An antibody Fv against ribosomal protein uL22

The binder covers a largely helical surface of its target, together with adjoining loops, where hydrophobic side chains lie among amides and charged groups. The target is large ribosomal subunit protein uL22 from the Bacteroidota/Chlorobiota group.

Target sequence: MEARAVKRYTRSSPRKMRLVIDLIRGKSVVQALNILQFHEKHAAKAAELTLKSAINNLTQKDAGINPESIIVKECFVDPGPTLKRISPAPMGRAYRIRKRSHHLTIVVTTKQ

Starting Fv: VH: QVQLQESGPGLVKPSETLSLTCTVSGFIDEDDLLHWVRQAPGKGLEWLGVINVAGLTKYNTPFTSRLTISVDTSKNQFSLKLSSVTAADTAVYYCARVDDPLDLHWGQGTLVTVSS VL: EIVLTQSPDFQSVTPKEKVTITCRASQSVILFLHWYQQKPDQSPKLLIKHAKYLESGIPSRFSGSGSGTDFTLTINSLEAEDAATYYCQQRDPLLLTFGQGTKLEIK

The two are predicted to dock like this:
Amino acid sequence: MEARAVKRYTRSSPRKMRLVIDLIRGKSVVQALNILQFHEKHAAKAAELTLKSAINNLTQKDAGINPESIIVKECFVDPGPTLKRISPAPMGRAYRIRKRSHHLTIVVTTKQ
Amino acid sequence: QVQLQESGPGLVKPSETLSLTCTVSGFIDEDDLLHWVRQAPGKGLEWLGVINVAGLTKYNTPFTSRLTISVDTSKNQFSLKLSSVTAADTAVYYCARVDDPLDLHWGQGTLVTVSS
Amino acid sequence: EIVLTQSPDFQSVTPKEKVTITCRASQSVILFLHWYQQKPDQSPKLLIKHAKYLESGIPSRFSGSGSGTDFTLTINSLEAEDAATYYCQQRDPLLLTFGQGTKLEIK
């Protein structure tokens, strides 16, 4: 049995998020939460909340599930669109400011 | 089974630093979480903080300015220092270990009295 | 920050009665809520983990239920030895929060 959660965010790049989620791939969800909670970065917080959502979704499918039996099966980042912004520049040239967004997916499953 | 033992002075003067050591039977491995919890006389349980084998810590918010937790894996020990104590810090202090993330094993506790 | 509020704070009970203790979390803890029993001068003892799973060696008269924010510990037929203080506790696995406790006494 498996469940997933998807979260959109803009506070860190896909590279930073991939570094974080690589630490939790294949771990039990409790070990993964330990790792993320010690990691004080914005990407780790976003991953933590997404993982909790995935765990909650799984427990809604099976009310008898034991959280000790849940593992992170898969986690990945899809890049979102880059937002282009023009800010005024008093010395002549407009600047383009890039703000990135992406979608984090975490899939949890029970151990066999 | 799992055995944890708190040690340290039972009496500490106000404004000084409370210092305790917990000795863990067996070894402390990468997945262990090491907690301190206290209980004032007649009061409920109060979590102080946690440390892992790498020395990463999290402290309960009221204690962030006064609390230091450290670990010495070569001695299978972790320690508590609480600075600037007052009578309100009089409590039984427990160490506890999570060696399975969901299985919290408690020491027997040691009473620390803050008094002149 | 998660706050756990227990009800009642104190209850005087007759043996063989059913006793119900509640714990309310200020935000969802999913199933990461646990129940402890503490007798005088003893360390807390785990009764129920993950809201409903009875710890090994705990009598079957103890049961737990709930999810999200509302949780219940039930003692189906109280024994004299069950006089103790009961705590709910959440573990998000690093951060521990305890309820204020519920003291049960025998009439």

All structures here are predicted, and each effect on binding comes from a computed interface score rather than an experiment. Residues are numbered sequentially along each chain, not by an antibody convention.

In the starting model, heavy-chain CDR-H1 and CDR-H2 gather around target Phe38, while light-chain CDR-L3 lies along the helix bearing target Asn34 and Gln37. CDR-L1 and CDR-L2 cover the target from Lys52 to Glu68. Each variant is made from the reference, the best design so far, and compared with it.

The light-chain edit K52R, in CDR-L2, is computed to be about neutral and is not kept. Both lysine and arginine donate a hydrogen bond to the backbone of target Ala63, so the larger guanidinium group appears to add nothing.

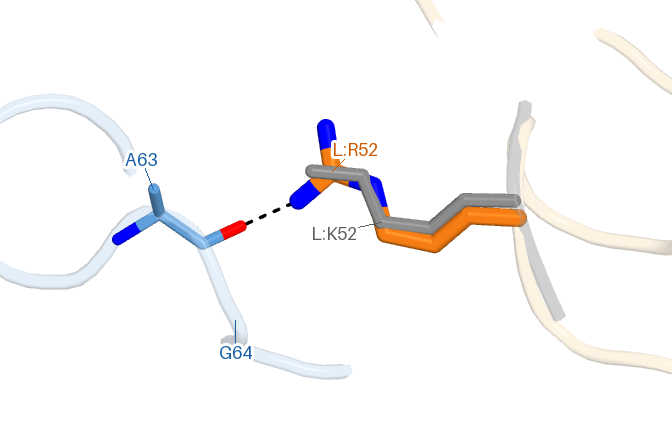
Light-chain K52R is shown beside target Ala63 and Gly64, with the old side chain gray, the new one orange and the target's residues blue. In every panel, a dashed line is a polar contact in that particular model; the text follows the consensus of the predictions, so the two can differ.

The light-chain P93S variant, in CDR-L3, is superior by the score and becomes the reference. Proline lies against target Val30, Leu33, Asn34 and Gln37, whereas serine only grazes Gln37. Nearby, light-chain Arg91 gains a hydrogen bond to target Asn34, and light-chain Asp92 loses one to Gln37 but escapes the like charge of target Glu48. Removing the rigid ring may let the loop settle in a way that outweighs the lost packing.

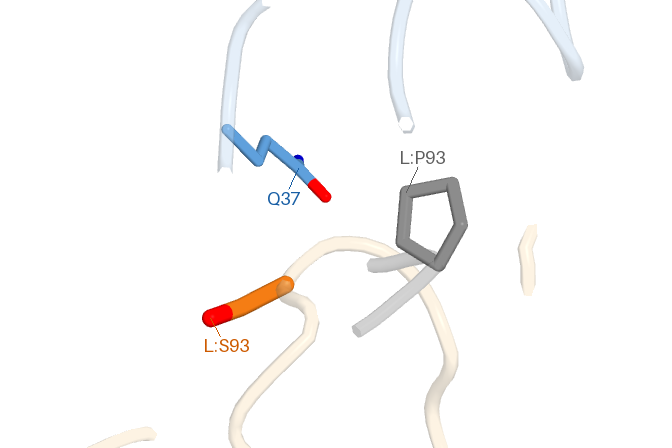
Light-chain P93S is shown with target Gln37, the old binder laid onto the new pose.

In CDR-L1, light-chain I30V is computed to be unfavorable, and isoleucine stays. Isoleucine rests against target Lys52 and Asn56, while valine, one carbon smaller, scarcely reaches Asn56. The extra length seems necessary to span the gap to this helix.

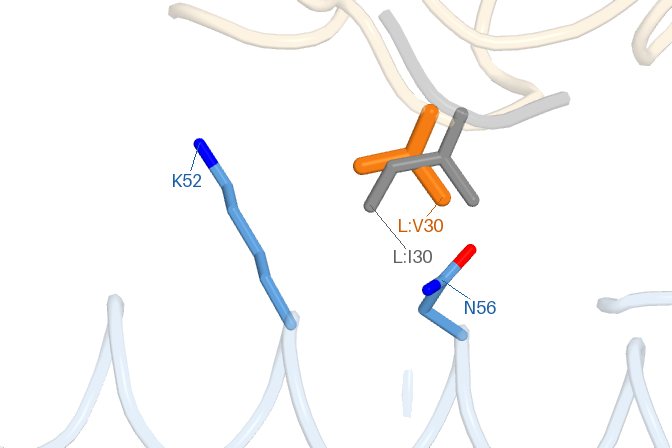
Light-chain I30V is shown with target Lys52 and Asn56.

The light-chain framework edit K49A is inferior by the score and is discarded. Lysine lies alongside target Glu68 and forms a salt bridge with it; alanine has no lasting contact with the target. Losing this charge pair probably explains the result, showing how a residue outside the CDRs can matter.

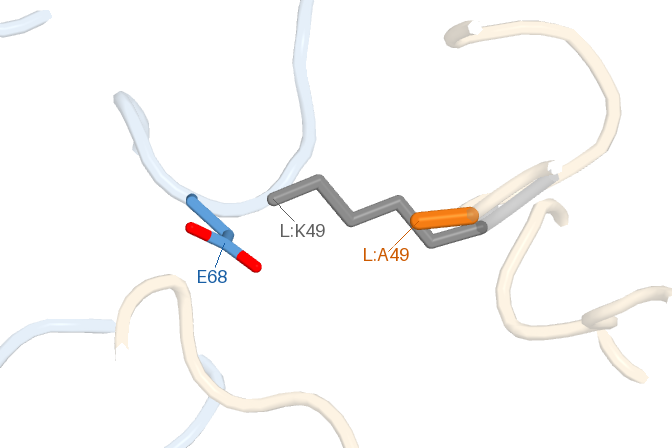
Light-chain K49A is shown with target Glu68.

Light-chain L94Y, in CDR-L3, is computed to be strongly unfavorable, so the reference stands. Leucine fits against target Gln37 and Phe38, with a backbone hydrogen bond to Gln37. Tyrosine still touches both residues, but that bond disappears, as does the one from light-chain Arg91 to target Asn34. The bulky ring may push the loop out of position.

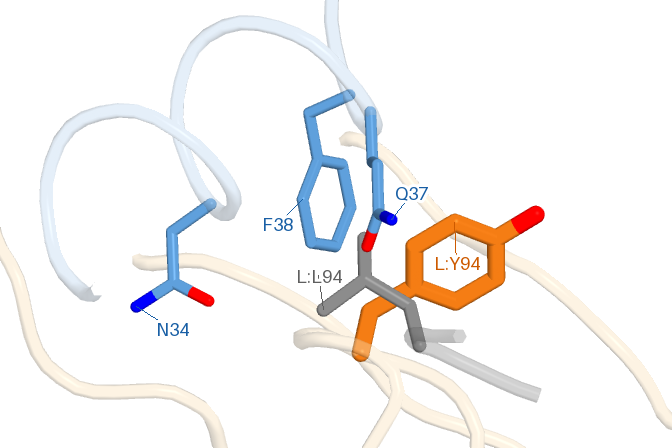
Light-chain L94Y is shown with target Asn34, Gln37 and Phe38.

With light-chain D92W, also in CDR-L3, the score is essentially unchanged, and the edit is not kept. Aspartate's salt bridge to target Lys52 gives way to tryptophan's packing against target Leu33, Lys52 and Ile55, while the backbone hydrogen bond to Gln37 survives. Neighboring CDR-L1 contacts rearrange, and the gains and losses appear to cancel.

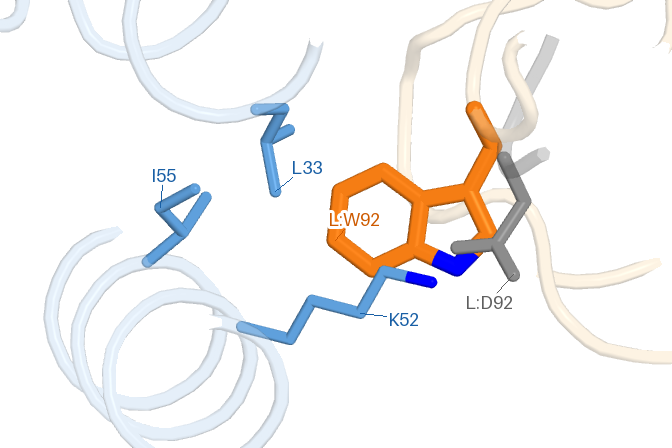
Light-chain D92W is shown with target Leu33, Lys52 and Ile55.

The heavy-chain K58L variant, in CDR-H2, scores about level with the reference and is set aside. Lysine touches target Phe38 and pairs with Glu40; leucine retains only the Phe38 contact. Either the salt bridge is worth little, or new packing elsewhere, including light-chain Leu94 against target Asn34, compensates.

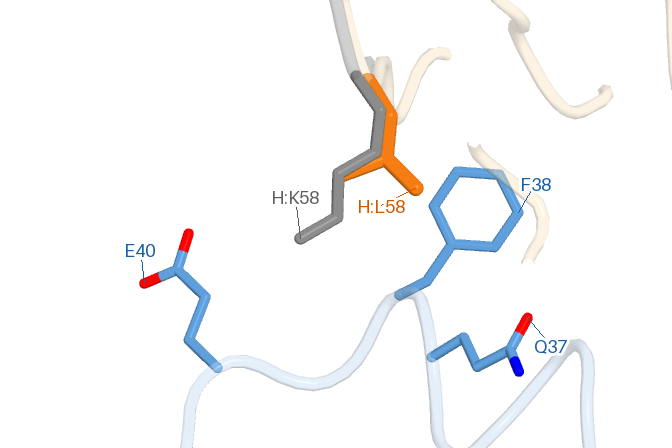
Heavy-chain K58L is shown with target Gln37, Phe38 and Glu40.

Heavy-chain I51L, in the same loop, is computed to be about neutral, and isoleucine remains. Both isomers merely brush target Phe38, so moving the branch point presumably changes little at the interface.

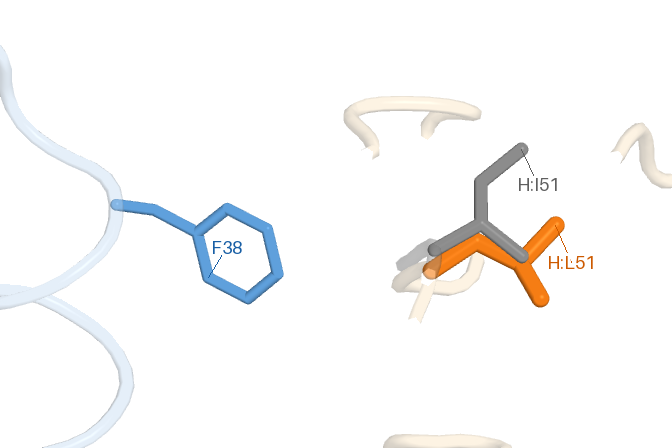
Heavy-chain I51L is shown with target Phe38.

The heavy-chain edit K58V is inferior by the score and is dropped. Valine keeps contact with target Phe38 and loses the Glu40 salt bridge, while light-chain Tyr53 loses its packing against target Ile65. Because leucine gives up the same bridge without penalty, charge alone is an unlikely explanation. The shorter, beta-branched valine may fit the aromatic ring less well.

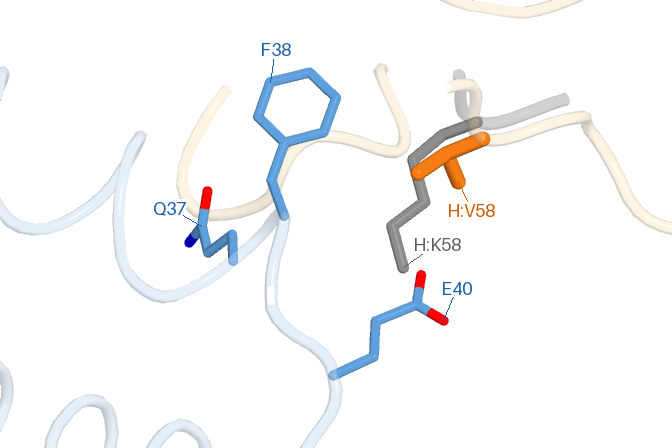
Heavy-chain K58V is shown with target Gln37, Phe38 and Glu40.

In CDR-H3, heavy-chain P101R is computed to be favorable and joins light-chain P93S in the reference. Proline rests against target Glu68, whereas arginine hardly touches it; elsewhere, light-chain Phe32 regains a contact with target Pro67 seen in the starting model. These contacts do not clearly explain the gain. A freer backbone or a positive charge near Glu68 might help, but no new salt bridge appears.

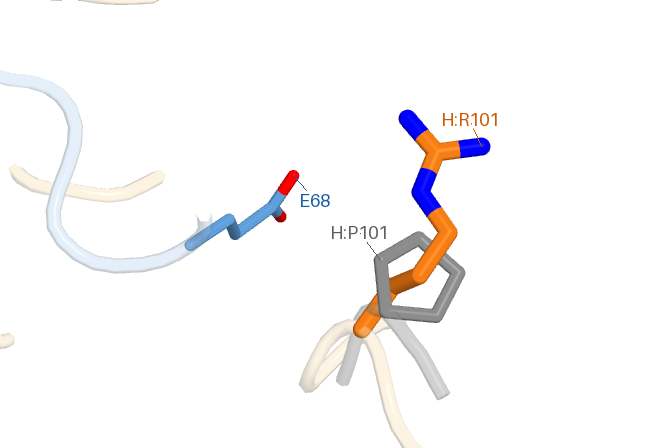
Heavy-chain P101R is shown with target Glu68.

The light-chain F32Y variant, in CDR-L1, is far inferior by the score and is not kept. Phenylalanine contacts target Leu33 and Pro67, but tyrosine retains only Pro67. The added hydroxyl probably fits poorly in this hydrophobic spot, where it would need both room and a hydrogen-bond partner.

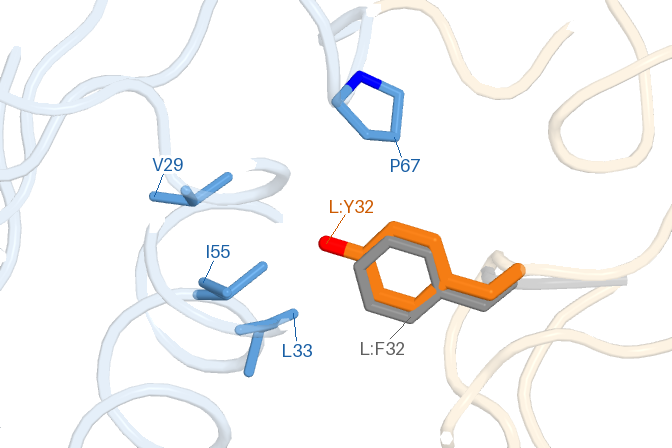
Light-chain F32Y is shown with target Val29, Leu33, Ile55 and Pro67.

Heavy-chain L56E, in CDR-H2, makes no appreciable difference to the score, and leucine stays. Both side chains lie against target Phe38. Glutamate may offer its methylene groups to the ring while leaving its carboxylate in solvent.

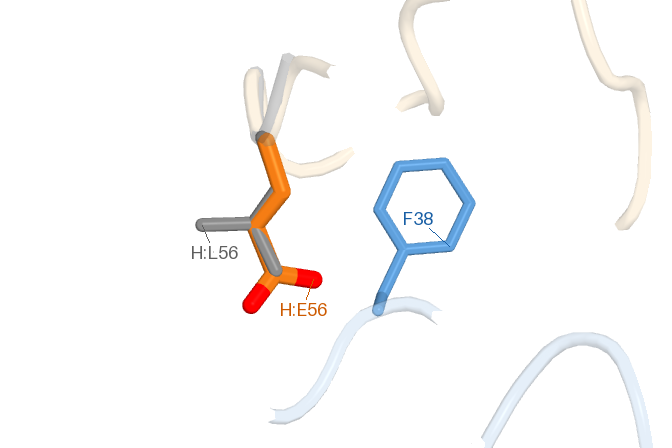
Heavy-chain L56E is shown with target Phe38.

The light-chain edit L94T is computed to be unfavorable and is discarded. Threonine still meets target Phe38 but loses leucine's packing and backbone hydrogen bond with Gln37. New Gln37 contacts from heavy-chain Lys58 and light-chain Ser93 evidently do not compensate. Together with the tyrosine result, this suggests a site suited to a medium-sized aliphatic side chain.

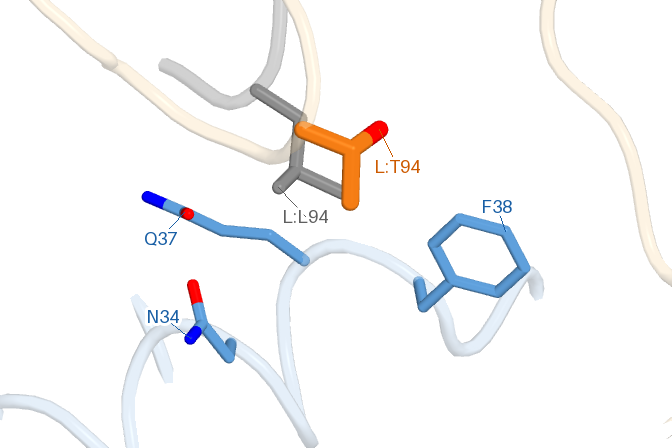
Light-chain L94T is shown with target Asn34, Gln37 and Phe38.

By the score, light-chain D92L is superior, and it is carried forward. Leucine replaces the salt bridge to target Lys52 with packing against that residue and preserves the backbone hydrogen bond to Gln37. Light-chain Ile30 also gains contact with target Thr59. Lysine's long hydrocarbon stem can suit a nonpolar neighbor, and leucine may exploit it with less disruption than tryptophan, which cost light-chain Ile30 and Leu31 some contacts. The two edits were made on different references, however.

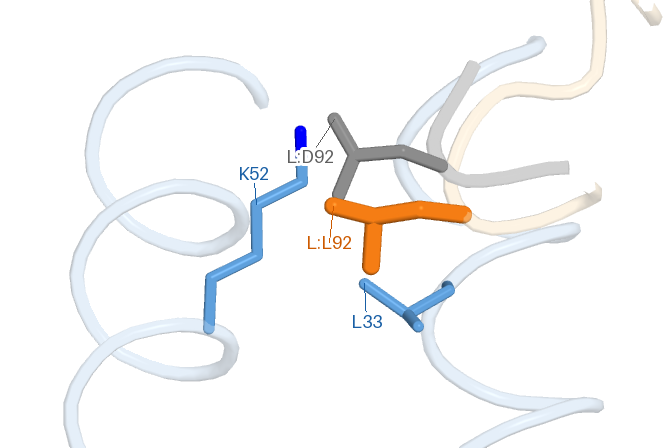
Light-chain D92L is shown with target Leu33 and Lys52.

Heavy-chain K58R is computed to be roughly neutral and is not adopted. In the current reference, lysine touches target Phe38 but no longer pairs with Glu40. Arginine keeps the ring contact, restores the salt bridge and hydrogen-bonds to the backbone of target Gln37, Phe38 and His39. The cost of desolvating and ordering these groups may offset the added bonds.

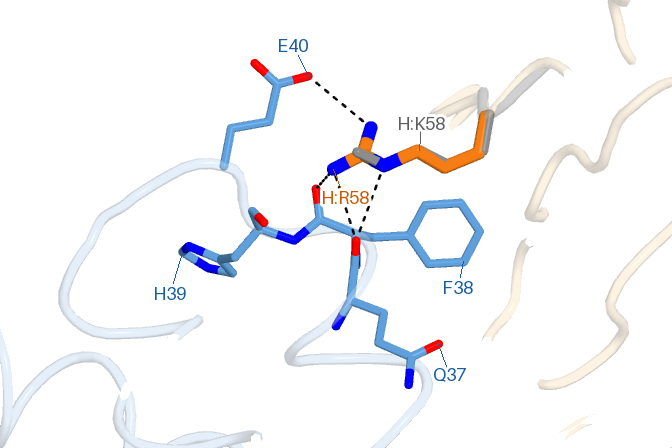
Heavy-chain K58R is shown with target Gln37, Phe38, His39 and Glu40.

The light-chain Y53Q variant, in CDR-L2, is comparable by the score, leaving the reference unchanged. Tyrosine hydrogen-bonds to the backbone of target Gly64 and Asn66 and leans against Asn66. Glutamine both bonds to and lies against Asn66, which apparently serves about as well.

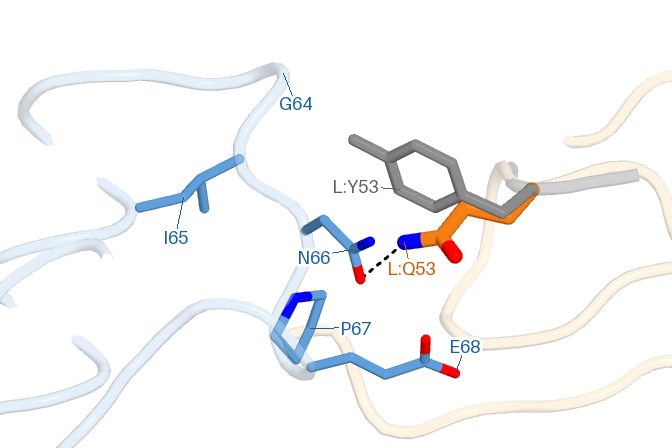
Light-chain Y53Q is shown with target Gly64, Ile65, Asn66, Pro67 and Glu68.

The best design overall combines light-chain P93S and D92L with heavy-chain P101R. It is far superior to the starting Fv by the score, and its interface is predicted with confidence.

Final Fv: VH: QVQLQESGPGLVKPSETLSLTCTVSGFIDEDDLLHWVRQAPGKGLEWLGVINVAGLTKYNTPFTSRLTISVDTSKNQFSLKLSSVTAADTAVYYCARVDDRLDLHWGQGTLVTVSS VL: EIVLTQSPDFQSVTPKEKVTITCRASQSVILFLHWYQQKPDQSPKLLIKHAKYLESGIPSRFSGSGSGTDFTLTINSLEAEDAATYYCQQRLSLLLTFGQGTKLEIK

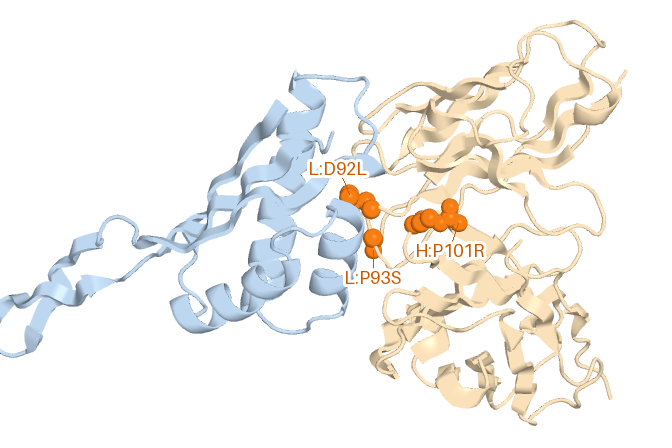
The whole final complex is shown with the target pale blue, the binder pale orange and the side chains that differ from the start as orange spheres.

Against this target, the predictions favor closely fitted nonpolar side chains on the light chain: Leu94 against target Gln37 and Phe38, Phe32 against target Ile55 and Pro67, and Ile30 and Leu92 beside target Lys52. Polar contacts support them, with CDR-L3 hydrogen-bonding to target Asn34 and Gln37 and light-chain Lys49 pairing with target Glu68. Serine at light-chain position 93 and arginine at heavy-chain position 101 are preferred to proline, although neither makes much direct contact.

Heavy-chain Leu33, Val50, Asn52, Leu56 and Lys58 surround target Phe38, and at positions 56 and 58 sufficient reach seems to matter more than charge. Light-chain positions 52 and 53 tolerate the alternative hydrogen-bond donors tried. The predictions disfavor shortening light-chain Ile30, stripping light-chain Lys49 to alanine, and placing valine at heavy-chain position 58 or threonine at light-chain position 94. Most strongly, they disfavor tyrosine at light-chain positions 32 and 94.